Designing an antibody Fv against a Bacillales dextranase

This site on a Bacillales dextranase poses a mixed chemical problem. Two tryptophans and a tyrosine lie among acidic and basic side chains, so a binder must cover aromatic rings while accommodating charges of both signs. All structures and binding outcomes described here come from computation, and none has been measured.

Target sequence: MFSKQISVKFEAWVRMKNTTPTTARAEIQNYGGSAIYANISNNGVWKYISVSDIMVTNGQIDVGFYVDSPGGTTLHIDDARVTKQ

Starting Fv: VH: QVQLQESGPGLVAPSQSLSITCTVSGFSLTVYRVNWVRQPPGKGLEWLGMISPFGDPYYNSALKSRLSISKDNSKSQVFLKMNSLHTDDTARYYCARQTPDAMDYWGQGTTLTVSS VL: DIVLTQSPASLSASVGETVTITCRASGNIDEYLAWYQQKQGKSPQLLVYYTNILADGVPSRFSGSGSGTQYSLKINSLQPDDFGSYYCQHLYEPPFTFGGGTKLEIK

The two are predicted to dock like this:
Amino acid sequence: MFSKQISVKFEAWVRMKNTTPTTARAEIQNYGGSAIYANISNNGVWKYISVSDIMVTNGQIDVGFYVDSPGGTTLHIDDARVTKQ
Amino acid sequence: QVQLQESGPGLVAPSQSLSITCTVSGFSLTVYRVNWVRQPPGKGLEWLGMISPFGDPYYNSALKSRLSISKDNSKSQVFLKMNSLHTDDTARYYCARQTPDAMDYWGQGTTLTVSS
Amino acid sequence: DIVLTQSPASLSASVGETVTITCRASGNIDEYLAWYQQKQGKSPQLLVYYTNILADGVPSRFSGSGSGTQYSLKINSLQPDDFGSYYCQHLYEPPFTFGGGTKLEIK
């Protein structure tokens, strides 16, 4: 009768560079809680991002990326994963 | 502080197998790739292979039939195995941490001599 | 596999001079090129990554440049501590091959 809650984390290497101001973030949604956003810097350097302690209550999780850029998108993602804690 | 340290047998006979262990500290094997590189005496660097954070190995094309790379995340250890050794496998063997665009920390290396 | 052709194989220069080492890739590496310095009897050390970003602690007299298949490392105002071997490496896709190396000797 009781659903199990599962704690997960999201991790990835990301890189973004654009010559104009650009906003980017990872978006974690539809897991049973409020949306979580993780900002991605426009600095041209690969950076590791991690979001821990995501309590999944509904058996699903959506991870996406949002980029607001005037063009020539440069968001790169490597080794992206969601893992059980 | 990031550290990598190689440990191997030093001296091995031809046709035998090599096993080298890379013990790491200051970072997680679930985050960074680890590469193996060798350098014969007086010669350049040769990439041997790497293991991804997911445990997927990739190998030097010319050597892949003789190589095996694995890891134990909980022990912070990466393993290199090489079969059917020749005297020209004599080299210094390094492990190094990798980001997507650099091998940024290297071990001190361990010397393997294959002596007939 | 992508092959890196590094030149010159050896180079002699005086303190205070400027030297340039080149690295040519057999295919596009999308600026995923790193440079390493190796002093006699030591492990390689990262100098430059992603073509032109200096690693922490590397003096500004080192600079990298390039695009497509053509890359270079420049050392301005050569110092006695700069002698040793230099290697390029691509990190575009496995196998992550190295160039053949350049031995830099100070006159």

Binder residues are marked VH (heavy chain) or VL (light chain), and unmarked residues belong to the target. Numbering runs sequentially along each chain. Each candidate is made from the running best, initially the starting Fv, and compared with it.

1. Q: In CDR-H1, the backbone of VH Thr30 hydrogen-bonds to target Arg81. What does VH Thr30Tyr do? A: The candidate ranks about the same and is set aside. Tyrosine keeps the bond, probably because a backbone interaction depends little on the side chain.

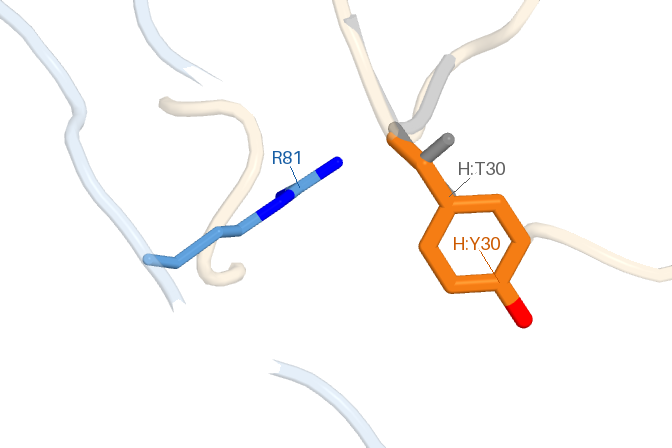
VH Thr30Tyr, with the old side chain in gray, the new one in orange and target Arg81 in blue. In every panel, a dashed line is a polar contact in that particular model; the text goes by what most predictions agree on, which may be fewer bonds.

2. Q: VH Val31 touches Trp13 and Tyr48 and makes a backbone hydrogen bond to Trp13, while VL Tyr50 lies against Arg15 and hydrogen-bonds to it. How do VH Val31Thr and VL Tyr50Trp fare together? A: They rank far worse, with no reliably modelled complex. Added polarity beside the target's rings or added bulk beside Arg15 could be responsible.

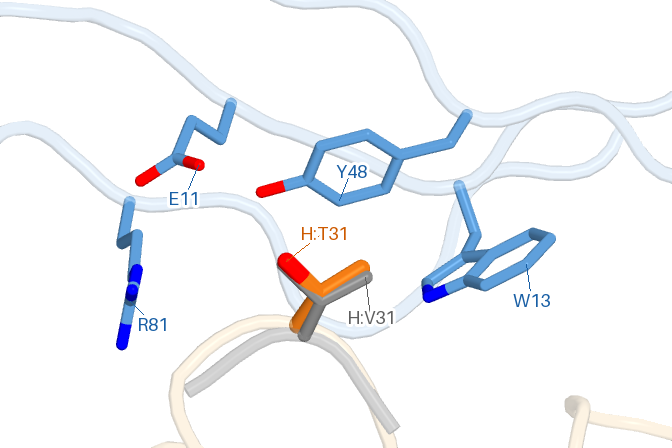
VH Val31Thr with target Glu11, Trp13, Tyr48 and Arg81.

3. Q: VH Arg33 in CDR-H1 forms salt bridges with Asp78 and Asp79. What follows from VH Arg33Lys? A: This candidate ranks better and becomes the running best. Both bridges persist, so the contacts do not explain the gain, though lysine's smaller charged group may fit the acidic pair more easily.

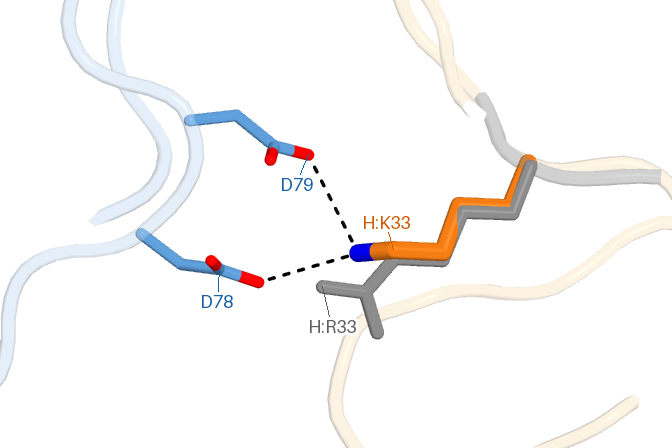
VH Arg33Lys with target Asp78 and Asp79.

4. Q: VH Thr99 in CDR-H3 rests against Trp13. What happens with VH Thr99Asp? A: It ranks far worse, and the Fv cannot be placed with confidence. A carboxylate is probably costly to strip of water beside an indole ring.

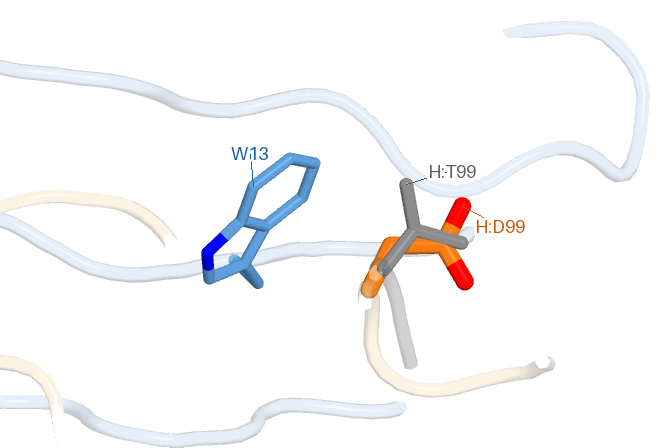
VH Thr99Asp with target Trp13.

5. Q: VH Pro53 in CDR-H2 touches Asp79. How does VH Pro53His compare? A: It ranks about level, so proline stays. Histidine still touches Asp79, VH Phe54 reaches Glu11, and VH Asp56 gains a salt bridge to Arg81. These gains may be offset by losing the VH Thr30 bond to Arg81 and the VH Lys33 bridge to Asp78.

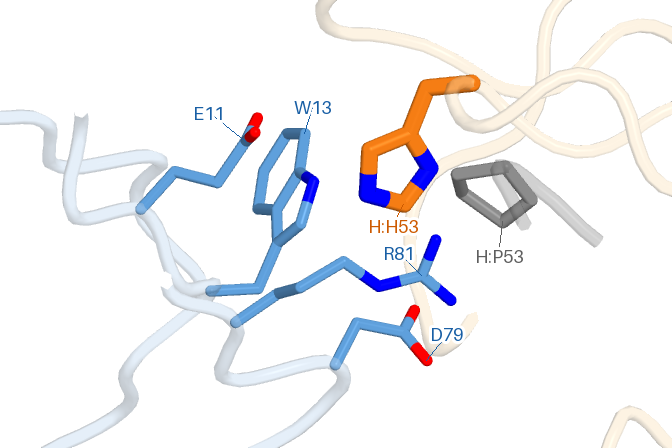
VH Pro53His with target Glu11, Trp13, Asp79 and Arg81.

6. Q: VH Pro53 meets Asp79, and VH Asp101 in CDR-H3 lies against Trp46. What comes of pairing VH Pro53Arg with VH Asp101Glu? A: The pair ranks far worse and yields no trustworthy binding arrangement. Either longer side chain might crowd the interface, and the new arginine might repel Arg81.

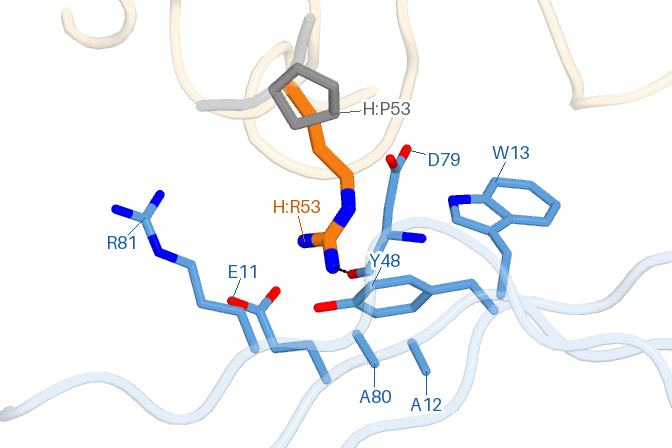
VH Pro53Arg with target residues including Glu11, Trp13, Asp79 and Arg81.

7. Q: VL Tyr50 in CDR-L2 both touches and hydrogen-bonds to Arg15. Where does VL Tyr50Gln rank? A: It ranks better and is carried forward. Glutamine stays against Arg15 without the hydrogen bond, suggesting that a slimmer, neutral side chain suits this spot and that the bond is dispensable.

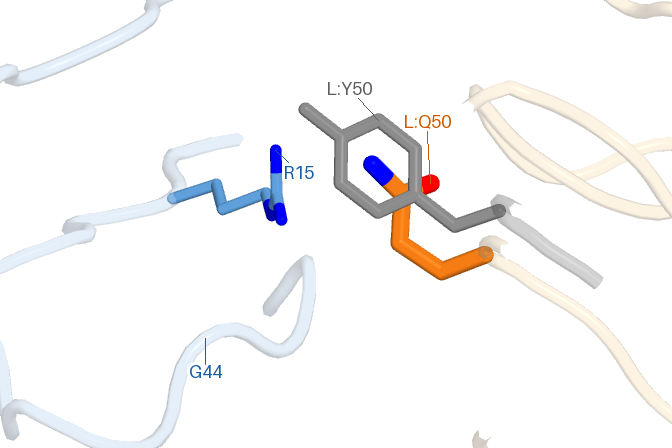
VL Tyr50Gln with target Arg15 and Gly44.

8. Q: VH Val31 sits against Trp13 and Tyr48, and VL Gln50 against Arg15. What if VH Val31Tyr accompanies the reversal VL Gln50Tyr? A: The result ranks far worse, with no dependable placement. Candidate 3 forms a modelled complex and differs only at VH 31, which implicates the new tyrosine there, probably too large for valine's space.

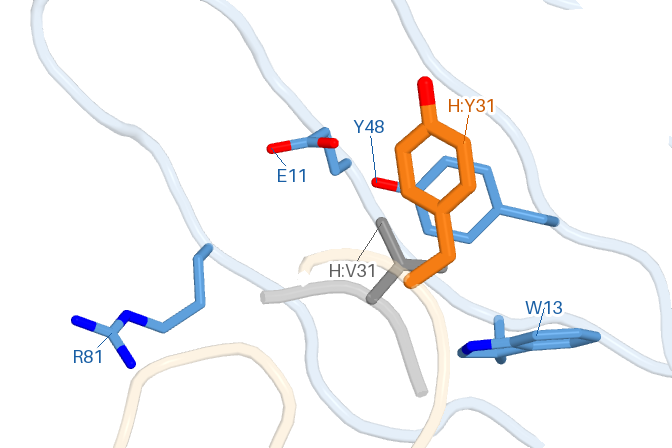
VH Val31Tyr with target Glu11, Trp13, Tyr48 and Arg81.

9. Q: VH Tyr32 in CDR-H1 leans on Trp13. What is the effect of VH Tyr32Lys? A: The candidate ranks far worse, and its position on the target is uncertain. A flexible, charged chain likely replaces the broad ring poorly.

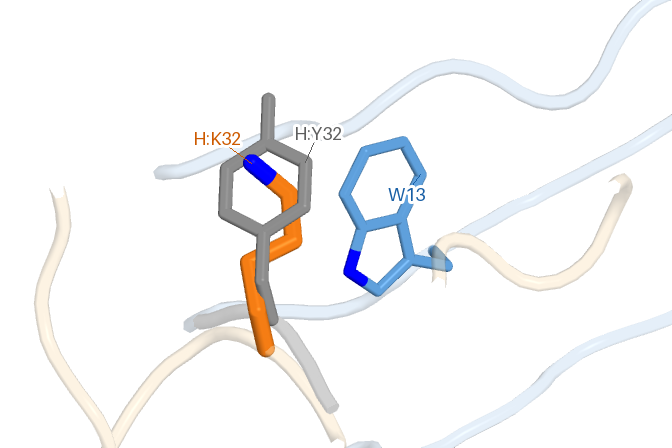
VH Tyr32Lys with target Trp13.

10. Q: How does VH Tyr32Thr fare at that same contact with Trp13? A: It too ranks far worse, without a credible complex. Threonine is neutral, so the missing ring is a likelier common cause than charge.

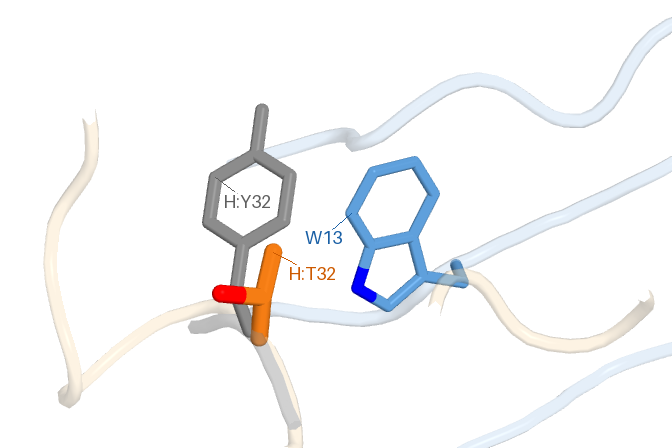
VH Tyr32Thr with target Trp13.

11. Q: VH Lys33 pairs with Asp78 and Asp79. What does VH Lys33His bring? A: A far worse ranking follows, and no reliable arrangement emerges. Histidine is shorter than lysine or arginine and mostly uncharged, so it probably cannot sustain their salt bridges.

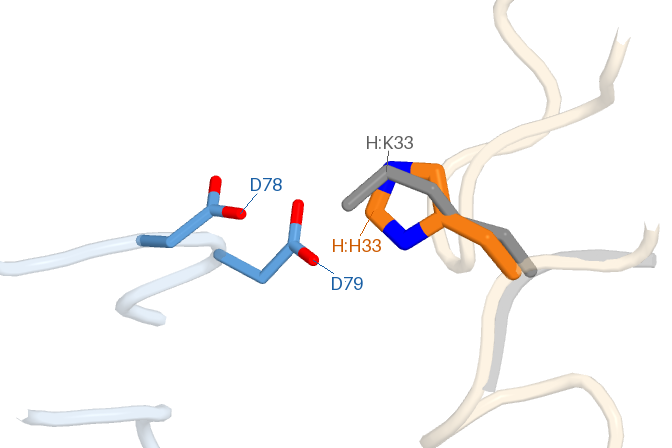
VH Lys33His with target Asp78 and Asp79.

12. Q: VH Tyr32 contacts Trp13, and VH Pro53 contacts Asp79. What do VH Tyr32Phe and VH Pro53Ile do together? A: They rank better, and both enter the running best. Phenylalanine keeps a ring against Trp13, while isoleucine touches Arg81 as well as Asp79. That wider contact may help, but neither edit is tested alone.

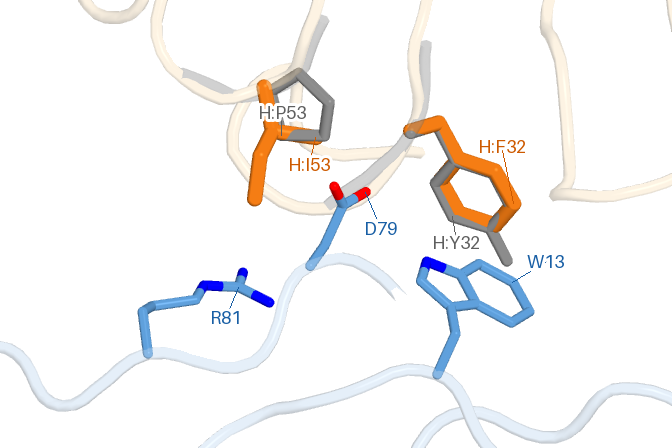
VH Pro53Ile and VH Tyr32Phe with target Trp13, Asp79 and Arg81.

13. Q: VH Phe32 touches Trp13, whereas VL Phe96 in CDR-L3 has no lasting target contact. How do VH Phe32Tyr and VL Phe96Tyr compare with the running best? A: The ranking hardly moves, and neither is kept. VH Tyr32 meets Trp13 and VL Tyr96 remains unengaged, suggesting that either ring serves at VH 32.

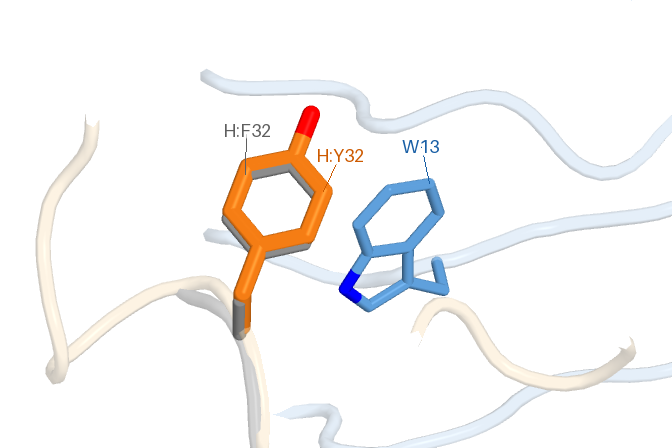
VH Phe32Tyr with target Trp13.

14. Q: In the running best, VL Tyr32 of CDR-L1 hydrogen-bonds to Trp46. What happens with VL Tyr32Lys? A: It ranks far worse. Lysine finds no stable partner on the target, although VH Asp101 gains a hydrogen bond to Trp46. Losing the ring and placing positive charge near Arg15 may both hurt.

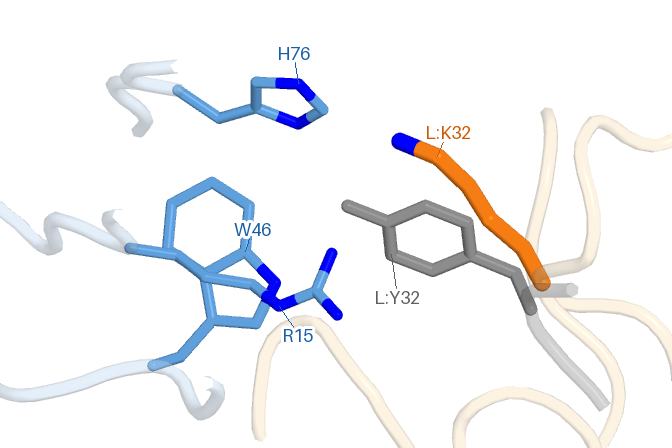
VL Tyr32Lys with target Arg15, Trp46 and His76.

15. Q: The framework residue VL Tyr49 only grazes Val45. What does VL Tyr49Ala change? A: The rank is much the same, and tyrosine stays. Alanine makes no consistent contact, and VL Gln50 replaces VL Tyr32 as a hydrogen-bond partner of Trp46. This peripheral position seems to contribute little.

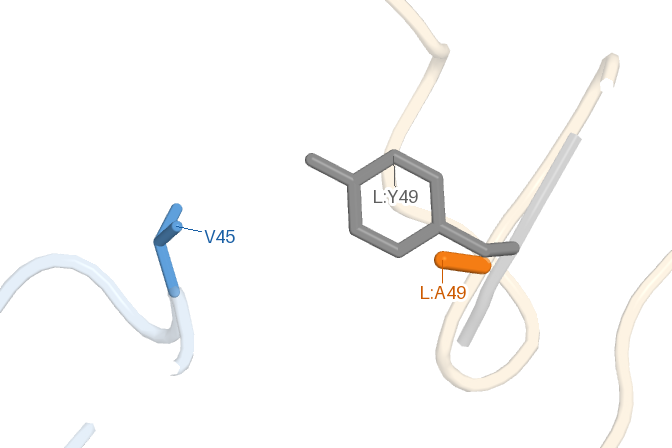
VL Tyr49Ala with target Val45.

16. Q: What does VL Tyr32Gln do where tyrosine hydrogen-bonds to Trp46? A: The candidate ranks far worse. Glutamine keeps that bond and touches Arg15, VL Asp30 gains a salt bridge and a backbone hydrogen bond to Arg15, and VH Asp101 bonds to the Trp46 backbone. However, VH Val31 loses its packing against Trp13, as does VL Gln50 against Arg15. The ring may support a fit that extra polar contacts cannot replace.

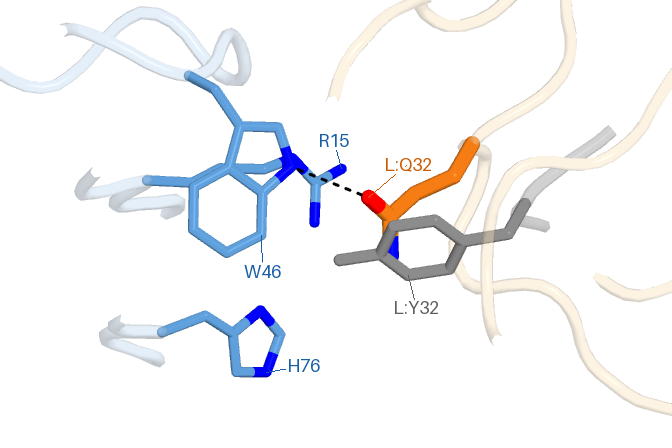
VL Tyr32Gln with target Arg15, Trp46 and His76.

17. Q: VH Phe32 adjoins Trp13, and VL Gln50 adjoins Arg15. How does VH Phe32Tyr fare with VL Gln50Arg? A: Together they rank far worse. The Trp13 contact survives, VH Asp101 bonds to the Trp46 backbone, and VL Tyr49 and VL Ile53 settle against Val45. Yet the new arginine sits close to Arg15. Repulsion is the likely cause, since candidate 13 tolerates the same VH edit.

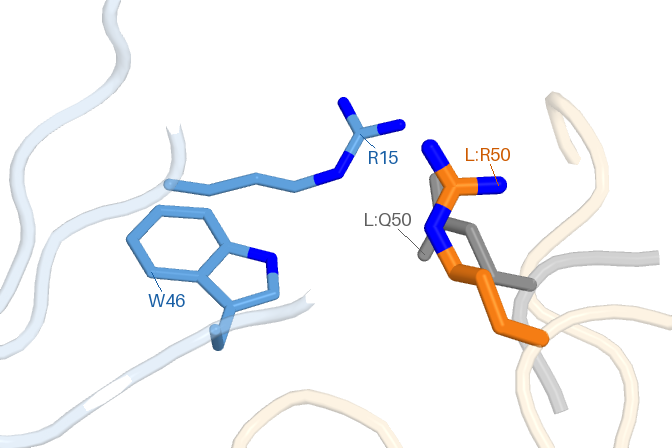
VL Gln50Arg with target Arg15 and Trp46.

18. Q: VL Tyr32Glu puts an acid in place of the tyrosine bonded to Trp46. Where does it rank? A: It ranks far worse. Glutamate keeps the bond, lies against Arg15 and forms a salt bridge with it, while the gains and losses elsewhere match those of candidate 16. Even a complementary charge apparently cannot make up for the ring.

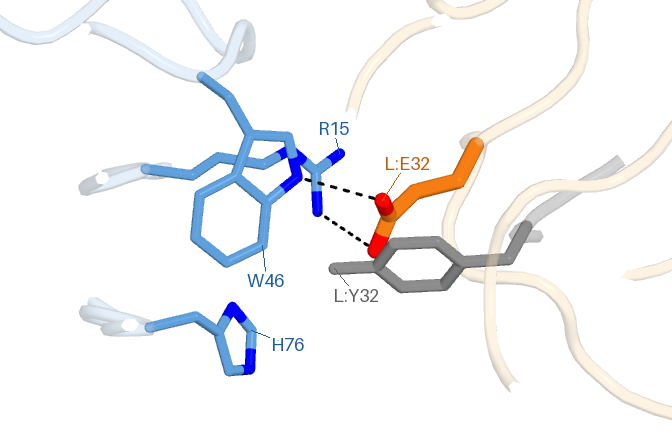
VL Tyr32Glu with target Arg15, Trp46 and His76.

The overall best is candidate 12, which carries VH Tyr32Phe, VH Arg33Lys, VH Pro53Ile and VL Tyr50Gln. It ranks far better than the starting Fv, and its interface is predicted with moderate confidence.

Final Fv: VH: QVQLQESGPGLVAPSQSLSITCTVSGFSLTVFKVNWVRQPPGKGLEWLGMISIFGDPYYNSALKSRLSISKDNSKSQVFLKMNSLHTDDTARYYCARQTPDAMDYWGQGTTLTVSS VL: DIVLTQSPASLSASVGETVTITCRASGNIDEYLAWYQQKQGKSPQLLVYQTNILADGVPSRFSGSGSGTQYSLKINSLQPDDFGSYYCQHLYEPPFTFGGGTKLEIK

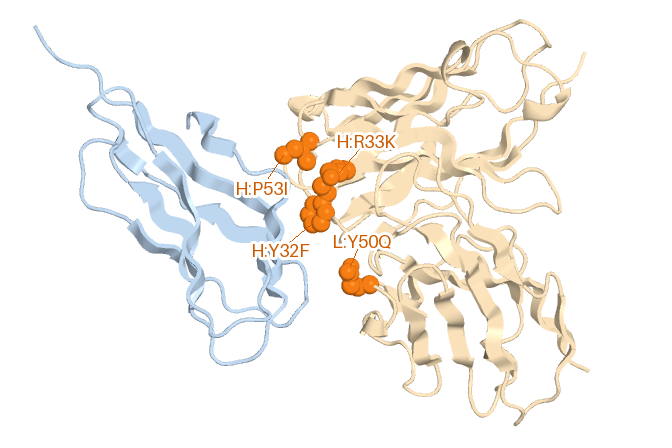
The final complex, with the target in pale blue, the binder in pale orange and the side chains that differ from the start as orange spheres.

The predictions favor a binder that covers the target's aromatic residues closely. Around Trp13 and Tyr48, that means a compact valine at VH 31, phenylalanine or tyrosine at VH 32, and neutral threonine over aspartate at VH 99. VH Pro100 spans both tryptophans, while VH Asp101 and VL Tyr32 meet Trp46. Tyrosine at VL 32 is strongly preferred to lysine, glutamine or glutamate, even when the replacement adds polar contacts.

At the charged patches, the predictions favor lysine at VH 33 for Asp78 and Asp79, and neutral glutamine at VL 50 beside Arg15. VH Ile53, favored jointly with VH Phe32, joins VH Phe54 in laying nonpolar surface against Arg81. VH 30, which binds through its backbone in the models, and the peripheral VL 49 appear more forgiving. The changes to avoid are a bulky ring at VH 31, loss of the ring at position 32 of either chain, new charge against Trp13, loss of the positive charge at VH 33, and positive charge near Arg15.